A helical minibinder against a Cyclobacterium lipocalin-like protein

A protein surface that mixes oily side chains with charged groups and loop backbone poses a double problem. A partner must cover the hydrocarbon while giving the nearby polar groups a fair exchange for the water they lose. The site considered here, on a lipocalin-like domain-containing protein from Cyclobacterium, is such a surface, and the partner is a 77-residue minibinder. No binding has been measured; every structure and effect described is a computational prediction.

The target sequence is MKKYHIFLILPLFFLWISCVEEEVIEAQNLYGNWENYFYLENQDLNKVDTYVFDLDGKYYRSITFKDPETNQILGYSIYLMGNYVLEGNELVLNEESRLFNLGEELYEDIEGLSELDVVEYTAVSLAFKSSRQILEITKTCSPLLSSICIPVTSYNRKEYNLITLF

The starting binder is QKEIFRVLKLVVKKNNSPKQRRIALEVREFIYDISMYNKFTPEAKEALEEVLDKIMKESNNELFIKLFKIIDKLKLN

Co-folded model of the target and the binder:
Amino acid sequence: MKKYHIFLILPLFFLWISCVEEEVIEAQNLYGNWENYFYLENQDLNKVDTYVFDLDGKYYRSITFKDPETNQILGYSIYLMGNYVLEGNELVLNEESRLFNLGEELYEDIEGLSELDVVEYTAVSLAFKSSRQILEITKTCSPLLSSICIPVTSYNRKEYNLITLF
Amino acid sequence: QKEIFRVLKLVVKKNNSPKQRRIALEVREFIYDISMYNKFTPEAKEALEEVLDKIMKESNNELFIKLFKIIDKLKLN
Repeated sequence: MKKYHIFLILPLFFLWISCVEEEVIEAQNLYGNWENYFYLENQDLNKVDTYVFDLDGKYYRSITFKDPETNQILGYSIYLMGNYVLEGNELVLNEESRLFNLGEELYEDIEGLSELDVVEYTAVSLAFKSSRQILEITKTCSPLLSSICIPVTSYNRKEYNLITLF
Repeated sequence: QKEIFRVLKLVVKKNNSPKQRRIALEVREFIYDISMYNKFTPEAKEALEEVLDKIMKESNNELFIKLFKIIDKLKLN
């Protein structure tokens, strides 16, 4: 039996992969809440990375710690807000305010966060997965940070509401 | 561990460049993550030391040098 059929199978397999089309991303598709949950077993907390996108070009991002049973926000390690511009699958994030927990604890109340005077433009790539239930955000890692940078993060779609801080 | 966060807080609060402050925050988040997962492995230490080596070549900020020395002596698990 000849093994040339392996080469013919590769094009068919490639066609299966190609059935996953890249979607055009519009603001109404981005609108809402997108969450990445991670359960911290040793602390019995959920660490939650959240993006909120509004239709008017405003966005928010937070890293919160939640009670796993009540889903109550216990505090913040990061809270930022700004504006976004969407161009195809590229998202430009303009930070207006960036607050950080600089203490030794995992989280702090929003009033206990420290503001940084660093405002940067960040460009990221977007992709929807699982019938728009997952938003994949890809960033370009700084060459200085390459060994510790995680370039791709996936977020699950949540009910549309504005996470207002509390 | 507290000493690491104290040095990183000094980088953020002092008149360091915005780039150095951003890098300090990224390093802090990485250390935070590995400490929360109890995964301070040789690979994580090596990754941190690579970042700090690159920063020390670009700047003479003694706070990053101090941080490197603290991290170099950390116990691995």

The binder's second helix lies across the target's strands and loops. Its first helix meets the loop carrying target Leu102, and its third meets the loop from target Pro143 to Ile148. Each mutant is compared with the parent, the best design up to that point.

If the binder receives V12E/R22Y/L25R, it is predicted to bind less strongly. Binder Val12 and Leu25 originally cover target Leu102, Leu116 and Phe100. Glu12 instead sits near the like charge of target Asp117, and Arg25 finds no steady partner. Tyr22 gives up a salt bridge to target Glu120 and lies against Leu144 in an altered pose. Lost nonpolar cover plausibly contributes.

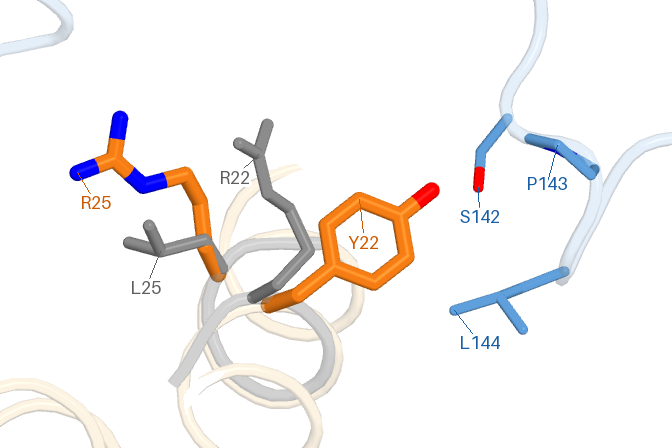
R22Y and L25R near target Ser142, Pro143 and Leu144, with the old binder laid onto the new pose, old side chains gray, new ones orange and target residues blue. Throughout, dashed lines are the polar contacts of just the one model drawn; the discussion ignores those that don't recur across predictions.

With the parent as baseline, E26P/D33K/E58G sharply lowers predicted affinity. No reliable pose emerges, so any explanation rests on the parent. Proline and glycine can weaken the helices where binder Glu26 and Glu58 touch target Leu145 and Leu144, and lysine would turn the salt bridge from binder Asp33 to target Lys47 into a repulsion.

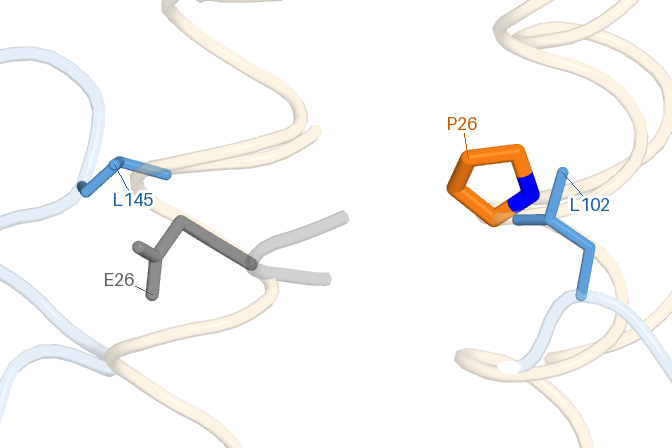
E26P with target Leu102 and Leu145, the mutant laid onto the parent's pose.

Modelled engagement of the target by the I23Y/E26D/A47V/K54T mutant wanes. Binder Lys54 donates hydrogen bonds to the backbone of target Pro143 and to Ser146, whereas the short Thr54 only touches Leu144. Tyr23 and Asp26 both lose target Leu145, and Val47 trades a backbone hydrogen bond with target Ser147 for contact with Ile148. A new bond from Asp26 to target Ser142 apparently does not compensate.

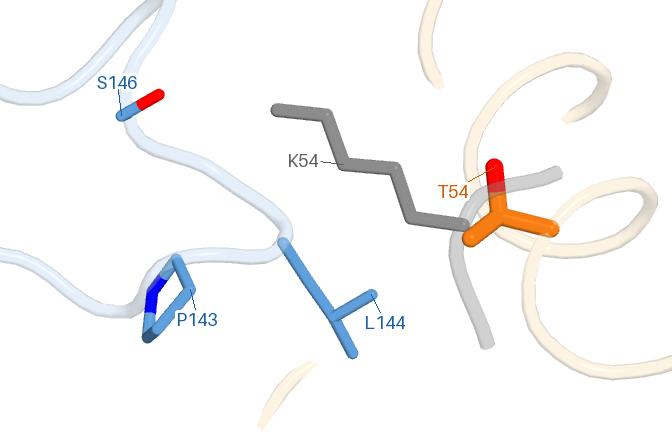
K54T with target Pro143, Leu144 and Ser146.

E50Y/K54E likely disfavors complex formation, and by a wide margin. The mutant cannot be placed with confidence. A carboxylate at binder position 54 cannot donate to a backbone carbonyl as lysine does, and tyrosine brings a bulky ring to where binder Glu50 rests on target Ser147.

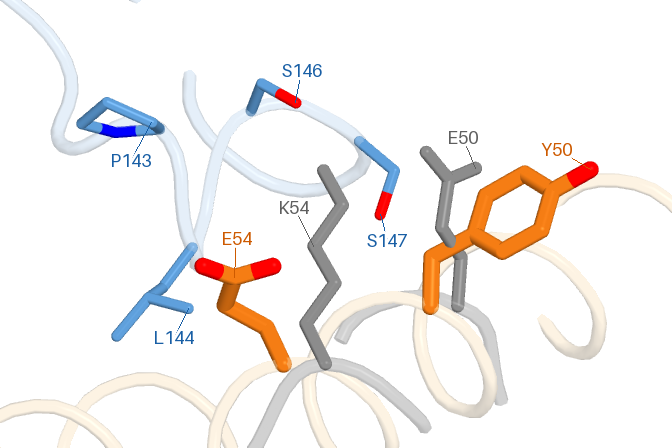
K54E and E50Y with target Pro143, Leu144, Ser146 and Ser147, the mutant laid onto the parent's pose.

Given K9Y/R22Y/E50I/V51Y, the binder is expected to bind far less strongly. Its pose is uncertain. Binder Val51 normally fits against target Leu145 and Ile148, where tyrosine may be too large. The mutant also removes the Arg22 salt bridge to target Glu120 and the Glu50 side chain beside target Ser147, while binder Lys9 has little contact to lose.

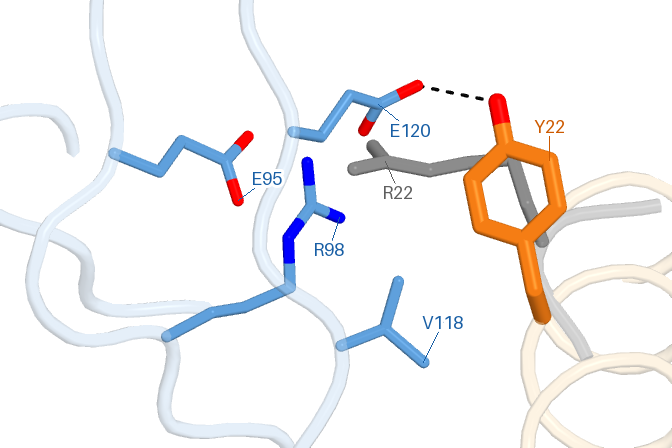
R22Y with target Glu95, Arg98, Val118 and Glu120.

Relative to the parent, K9W/R22H/F30L/M36G greatly reduces computed affinity. No dependable complex forms in the model. The flexible binder Met36 reaches target Leu40, Lys47, Phe65 and Leu106, and glycine would leave that patch bare. Shrinking binder Phe30 beside target Ile148 and replacing the charged Arg22 may add to the cost.

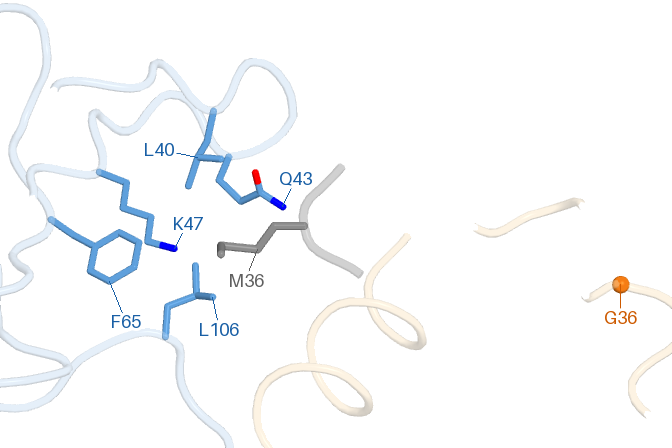
M36G with target Leu40, Gln43, Lys47, Phe65 and Leu106, the mutant laid onto the parent's pose.

Predicted engagement by the K13L/R28K/Y32K/Y37R mutant intensifies. Binder Lys32 keeps the tyrosine's hydrogen bonds to the backbone of target Glu105 and Leu106 and adds one to Asn101; a flexible, positive donor seems suited to this acidic loop. Lys28 preserves the arginine's bonds, Leu13 offers a nonpolar side chain to target Leu102, and Arg37 retains target Phe38 while losing Leu40. The individual contributions cannot be separated, and all four pass into the new parent.

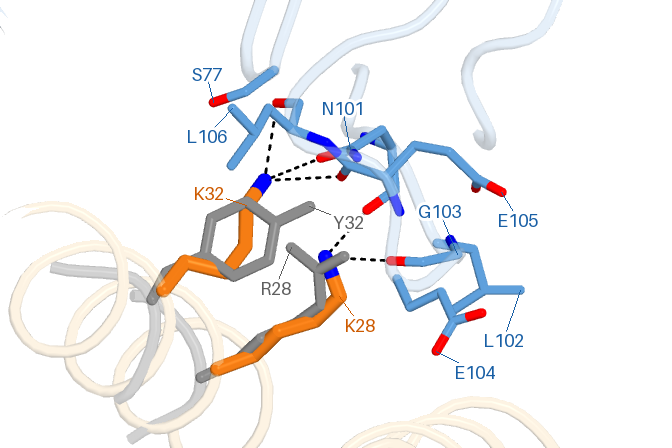
Y32K and R28K with target Ser77 and the loop from Asn101 to Leu106.

K9M/E50G/V51A probably weighs heavily against complex formation. Binder Met9 touches target Leu102 just as lysine does. Gly50, however, loses target Ser147, and Ala51 only grazes Leu144 and Leu145 where valine sits against Leu145 and Ile148. The third helix appears to need enough side-chain volume to meet this loop.

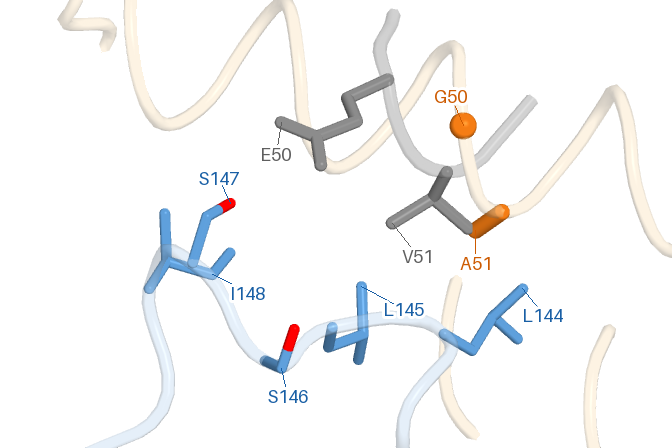
V51A and E50G with the target loop from Leu144 to Ile148.

With F30E/D33E/M36S, the binder is predicted to hold the target much less strongly. No clear pose results. Polar groups replace binder Phe30, beside target Ile148, and Met36, over target Leu40, Phe65 and Leu106, which presumably uncovers both patches. Glu33 keeps the charge facing target Lys47 but lengthens its reach.

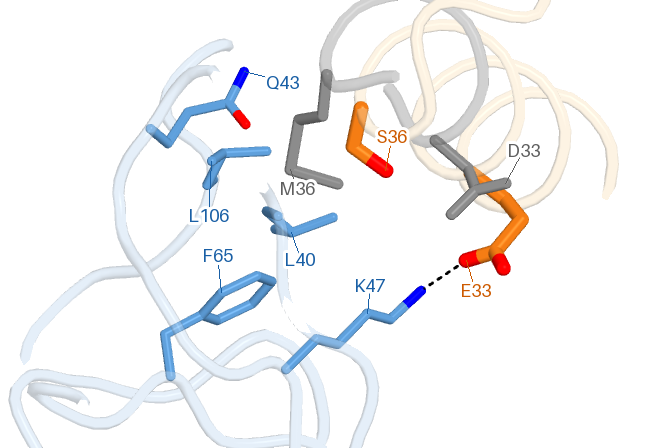
M36S and D33E with target Leu40, Gln43, Lys47, Phe65 and Leu106.

Against the same baseline, P18K/E26D/R37W/N38Q steeply lowers predicted affinity. The mutant has no trustworthy placement. Aspartate shortens the binder side chain resting on target Leu145, and tryptophan may crowd target Phe38, although tyrosine fits there in the starting binder. Binder Pro18 and Asn38 hardly meet the target, and the contacts do not explain so large a loss.

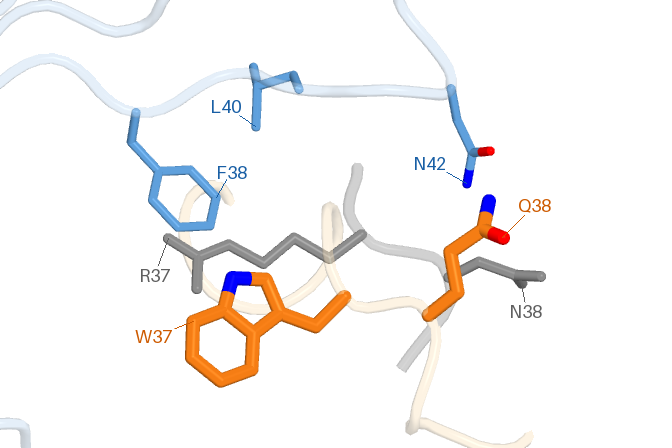
R37W and N38Q with target Phe38, Leu40 and Asn42.

Computed engagement by the L13M/D33N/L48E/E50P mutant falls away markedly. The pose is unresolved. Binder Asn33 lacks the charge to pair with target Lys47, while Pro50 and a newly charged position 48 could disturb the helix facing target Ser147. Methionine at position 13, beside target Leu102, is chemically the mildest replacement.

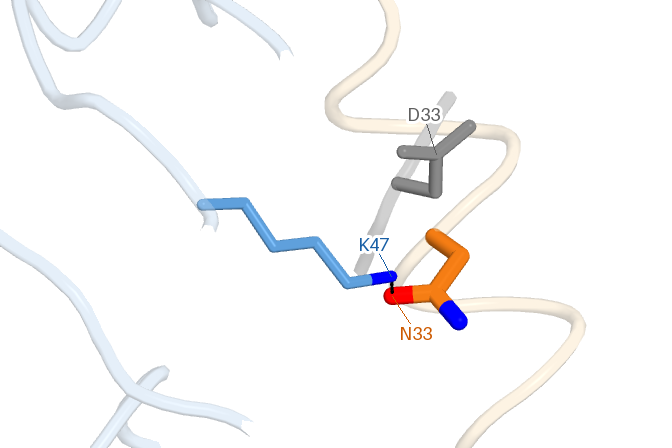
D33N with target Lys47.

F5N/I23T/A47H/E50L likely works strongly against the complex. The model settles on no firm arrangement. Binder Ile23 spans target Leu144 and Leu145, and Phe5 lies on target Glu104; both become smaller and more polar. Histidine may also obstruct the close approach that lets the backbone of binder Ala47 bond to target Ser147, which Glu50 also touches.

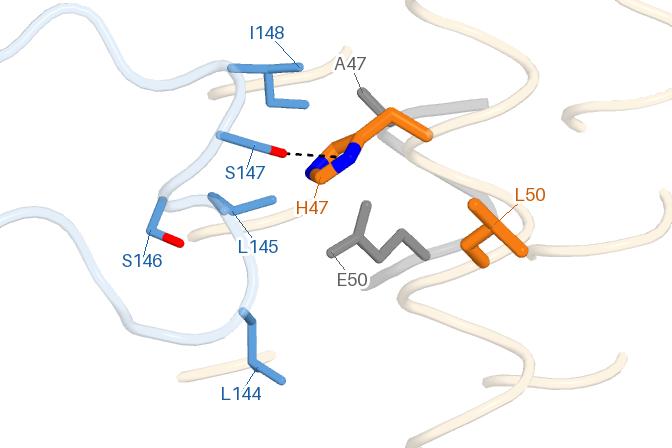
A47H and E50L with the target loop from Leu144 to Ile148.

If K28M/S35R is introduced, the binder is expected to bind more strongly. Binder Met28 stays on target Leu102 but gives up the lysine's bonds to the backbone of target Asn101 and Gly103. Arg35 reaches the backbone of target Glu104, whereas serine has no steady contact, and binder Lys32 picks up target Gly103. The loop's need for donors thus seems to be met from further along the helix. This mutant becomes the parent.

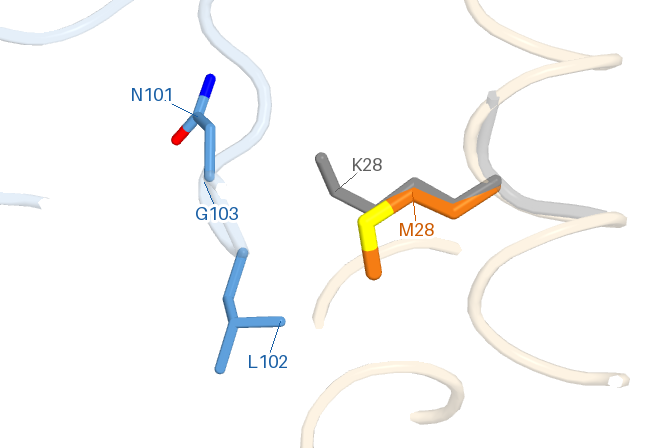
K28M with target Asn101, Leu102 and Gly103.

From this baseline, V27W/K32N/D33E/A47M cuts predicted affinity severely. No credible pose is found. Asparagine is probably too short to reproduce the bonds from binder Lys32 to the backbone of target Gly103 and Glu105. Trp27 and Met47 add bulk near target Ile148 and Ser147, and Glu33 may shift the pairing with target Lys47.

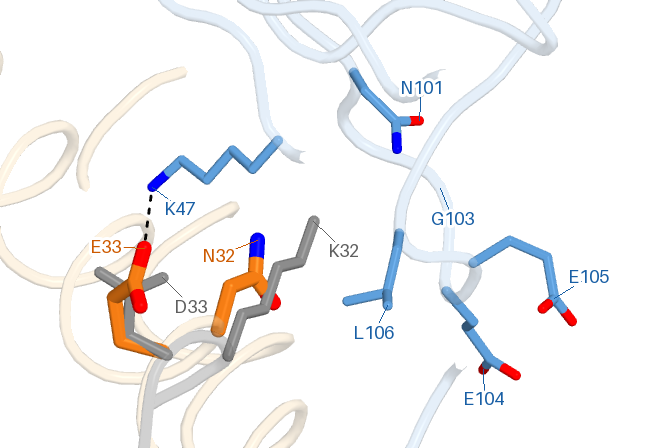
K32N and D33E with target Lys47, Asn101 and Gly103 to Leu106.

Modelled engagement by the P18F/K19Q/E26F/I55F mutant weakens. Binder Phe26 extends from target Leu145 to Ile148 and Cys149, Phe18 adds target Val118 to its contact with Val119, and Phe55 gains a hold on target Leu144. Only Gln19 retreats, slipping from that same leucine. The contacts do not account for the decline, a reminder that added aromatic surface need not help.

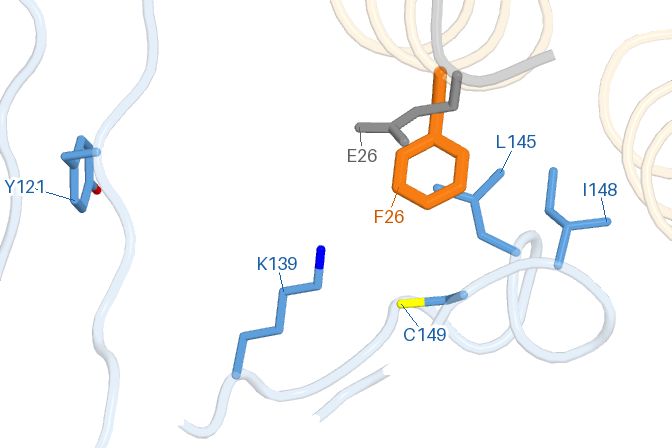
E26F with target Tyr121, Lys139, Leu145, Ile148 and Cys149.

V12T/K32H/E50D likely disfavors association. Binder His32 lies against target Phe65, Ser77 and Phe100 and bonds to the Leu106 backbone, abandoning the lysine's bonds to Gly103 and Glu105. Thr12 loses the valine's packing on target Leu102 and Leu116, and binder Leu13 and Leu25 also shed contacts. These losses seem to outweigh a new hydrogen bond from Asp50 to target Ser147.

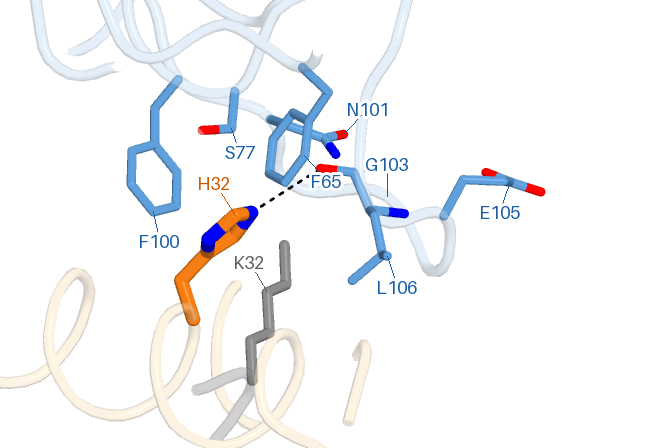
K32H with target Phe65, Ser77, Phe100, Asn101, Gly103, Glu105 and Leu106.

Carrying K2Y/L25Q/M28I, the binder is predicted to bind more tightly. Binder Gln25 keeps the leucine's contacts with target Phe100 and Leu116 and adds a hydrogen bond to Arg98. A neutral amide plausibly suits this border between nonpolar and positive surface better than the arginine tried earlier. Ile28 moves from target Leu102 to Phe100, and Tyr2 rests on target Glu104, which lysine scarcely reaches. The three are carried forward together.

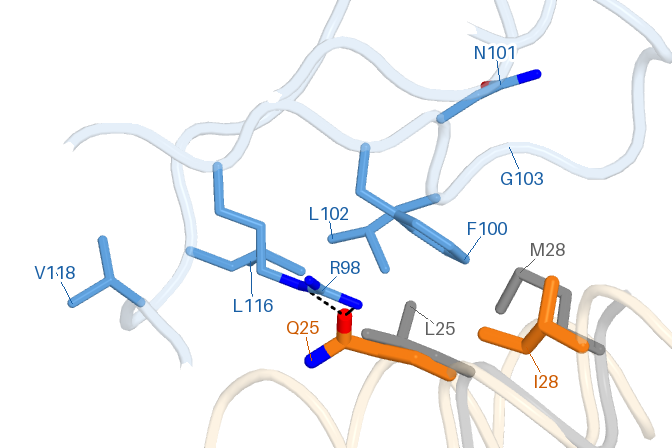
L25Q and M28I with target Arg98, Phe100 to Gly103, Leu116 and Val118.

Compared with this parent, K9E/E58I lowers computed affinity. Binder Glu9 still touches target Leu102 and adds Gly103, and Ile58 keeps target Leu144. Elsewhere, binder Arg35 loses its bond to the Glu104 backbone of the target, and Val12 loses target Leu116. Reversing a charge beside an acidic loop may be responsible, though neither replacement is tested alone.

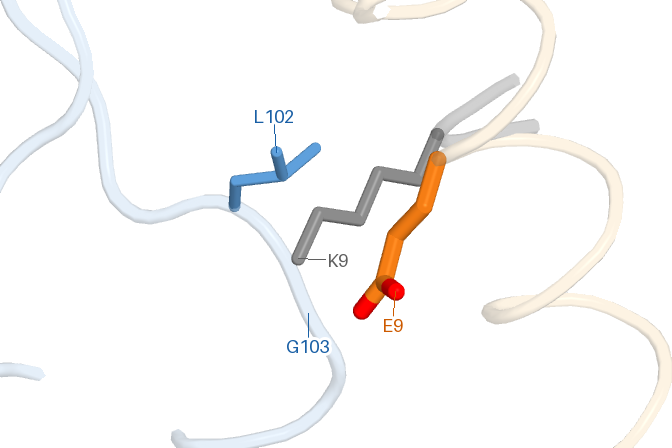
K9E with target Leu102 and Gly103.

The best design overall is therefore the K2Y/L25Q/M28I mutant, which differs from the start by K2Y/K13L/L25Q/R28I/Y32K/S35R/Y37R. It has a confidently modelled interface and is predicted to bind far better than the starting binder.

Its sequence is QYEIFRVLKLVVLKNNSPKQRRIAQEVIEFIKDIRMRNKFTPEAKEALEEVLDKIMKESNNELFIKLFKIIDKLKLN

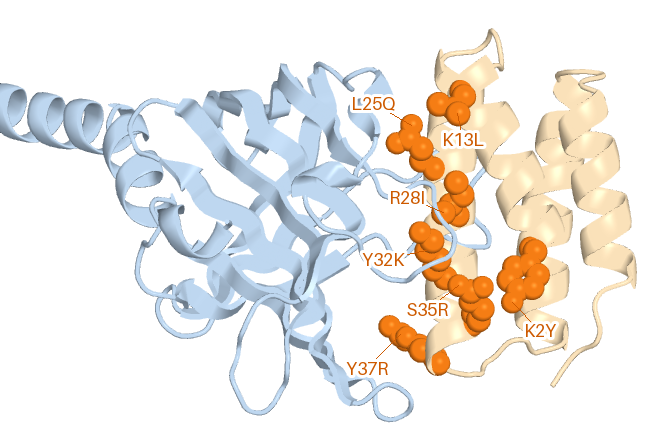
The whole final complex, with the target pale blue, the binder pale orange and side chains that differ from the start as orange spheres.

The predictions favor a binder that covers three nonpolar regions. Binder Val12, Leu13, Ile28 and the stem of Gln25 cover target Phe100, Leu102 and Leu116; Met36 covers target Leu40, Phe65 and Leu106; and Ile23, Phe30 and Val51 cover target Leu144, Leu145 and Ile148. Around these, they favor long positive donors at binder positions 32 and 35 for the loop around target Glu104, a neutral acceptor at 25 for target Arg98, aspartate at 33 for target Lys47, and lysine at 54 for target Pro143 and Ser146. Beside target Ser147, the preferred binder residues remain a small alanine at 47 and glutamate at 50.

Since the replacements all come in groups, the warnings are inferences. The predictions argue against shrinking or charging the nonpolar anchors, shortening the lysine donors, adding acid near the target's acidic groups, crowding the Leu144 to Ile148 loop with large rings, and placing proline or glycine within the contacting helices.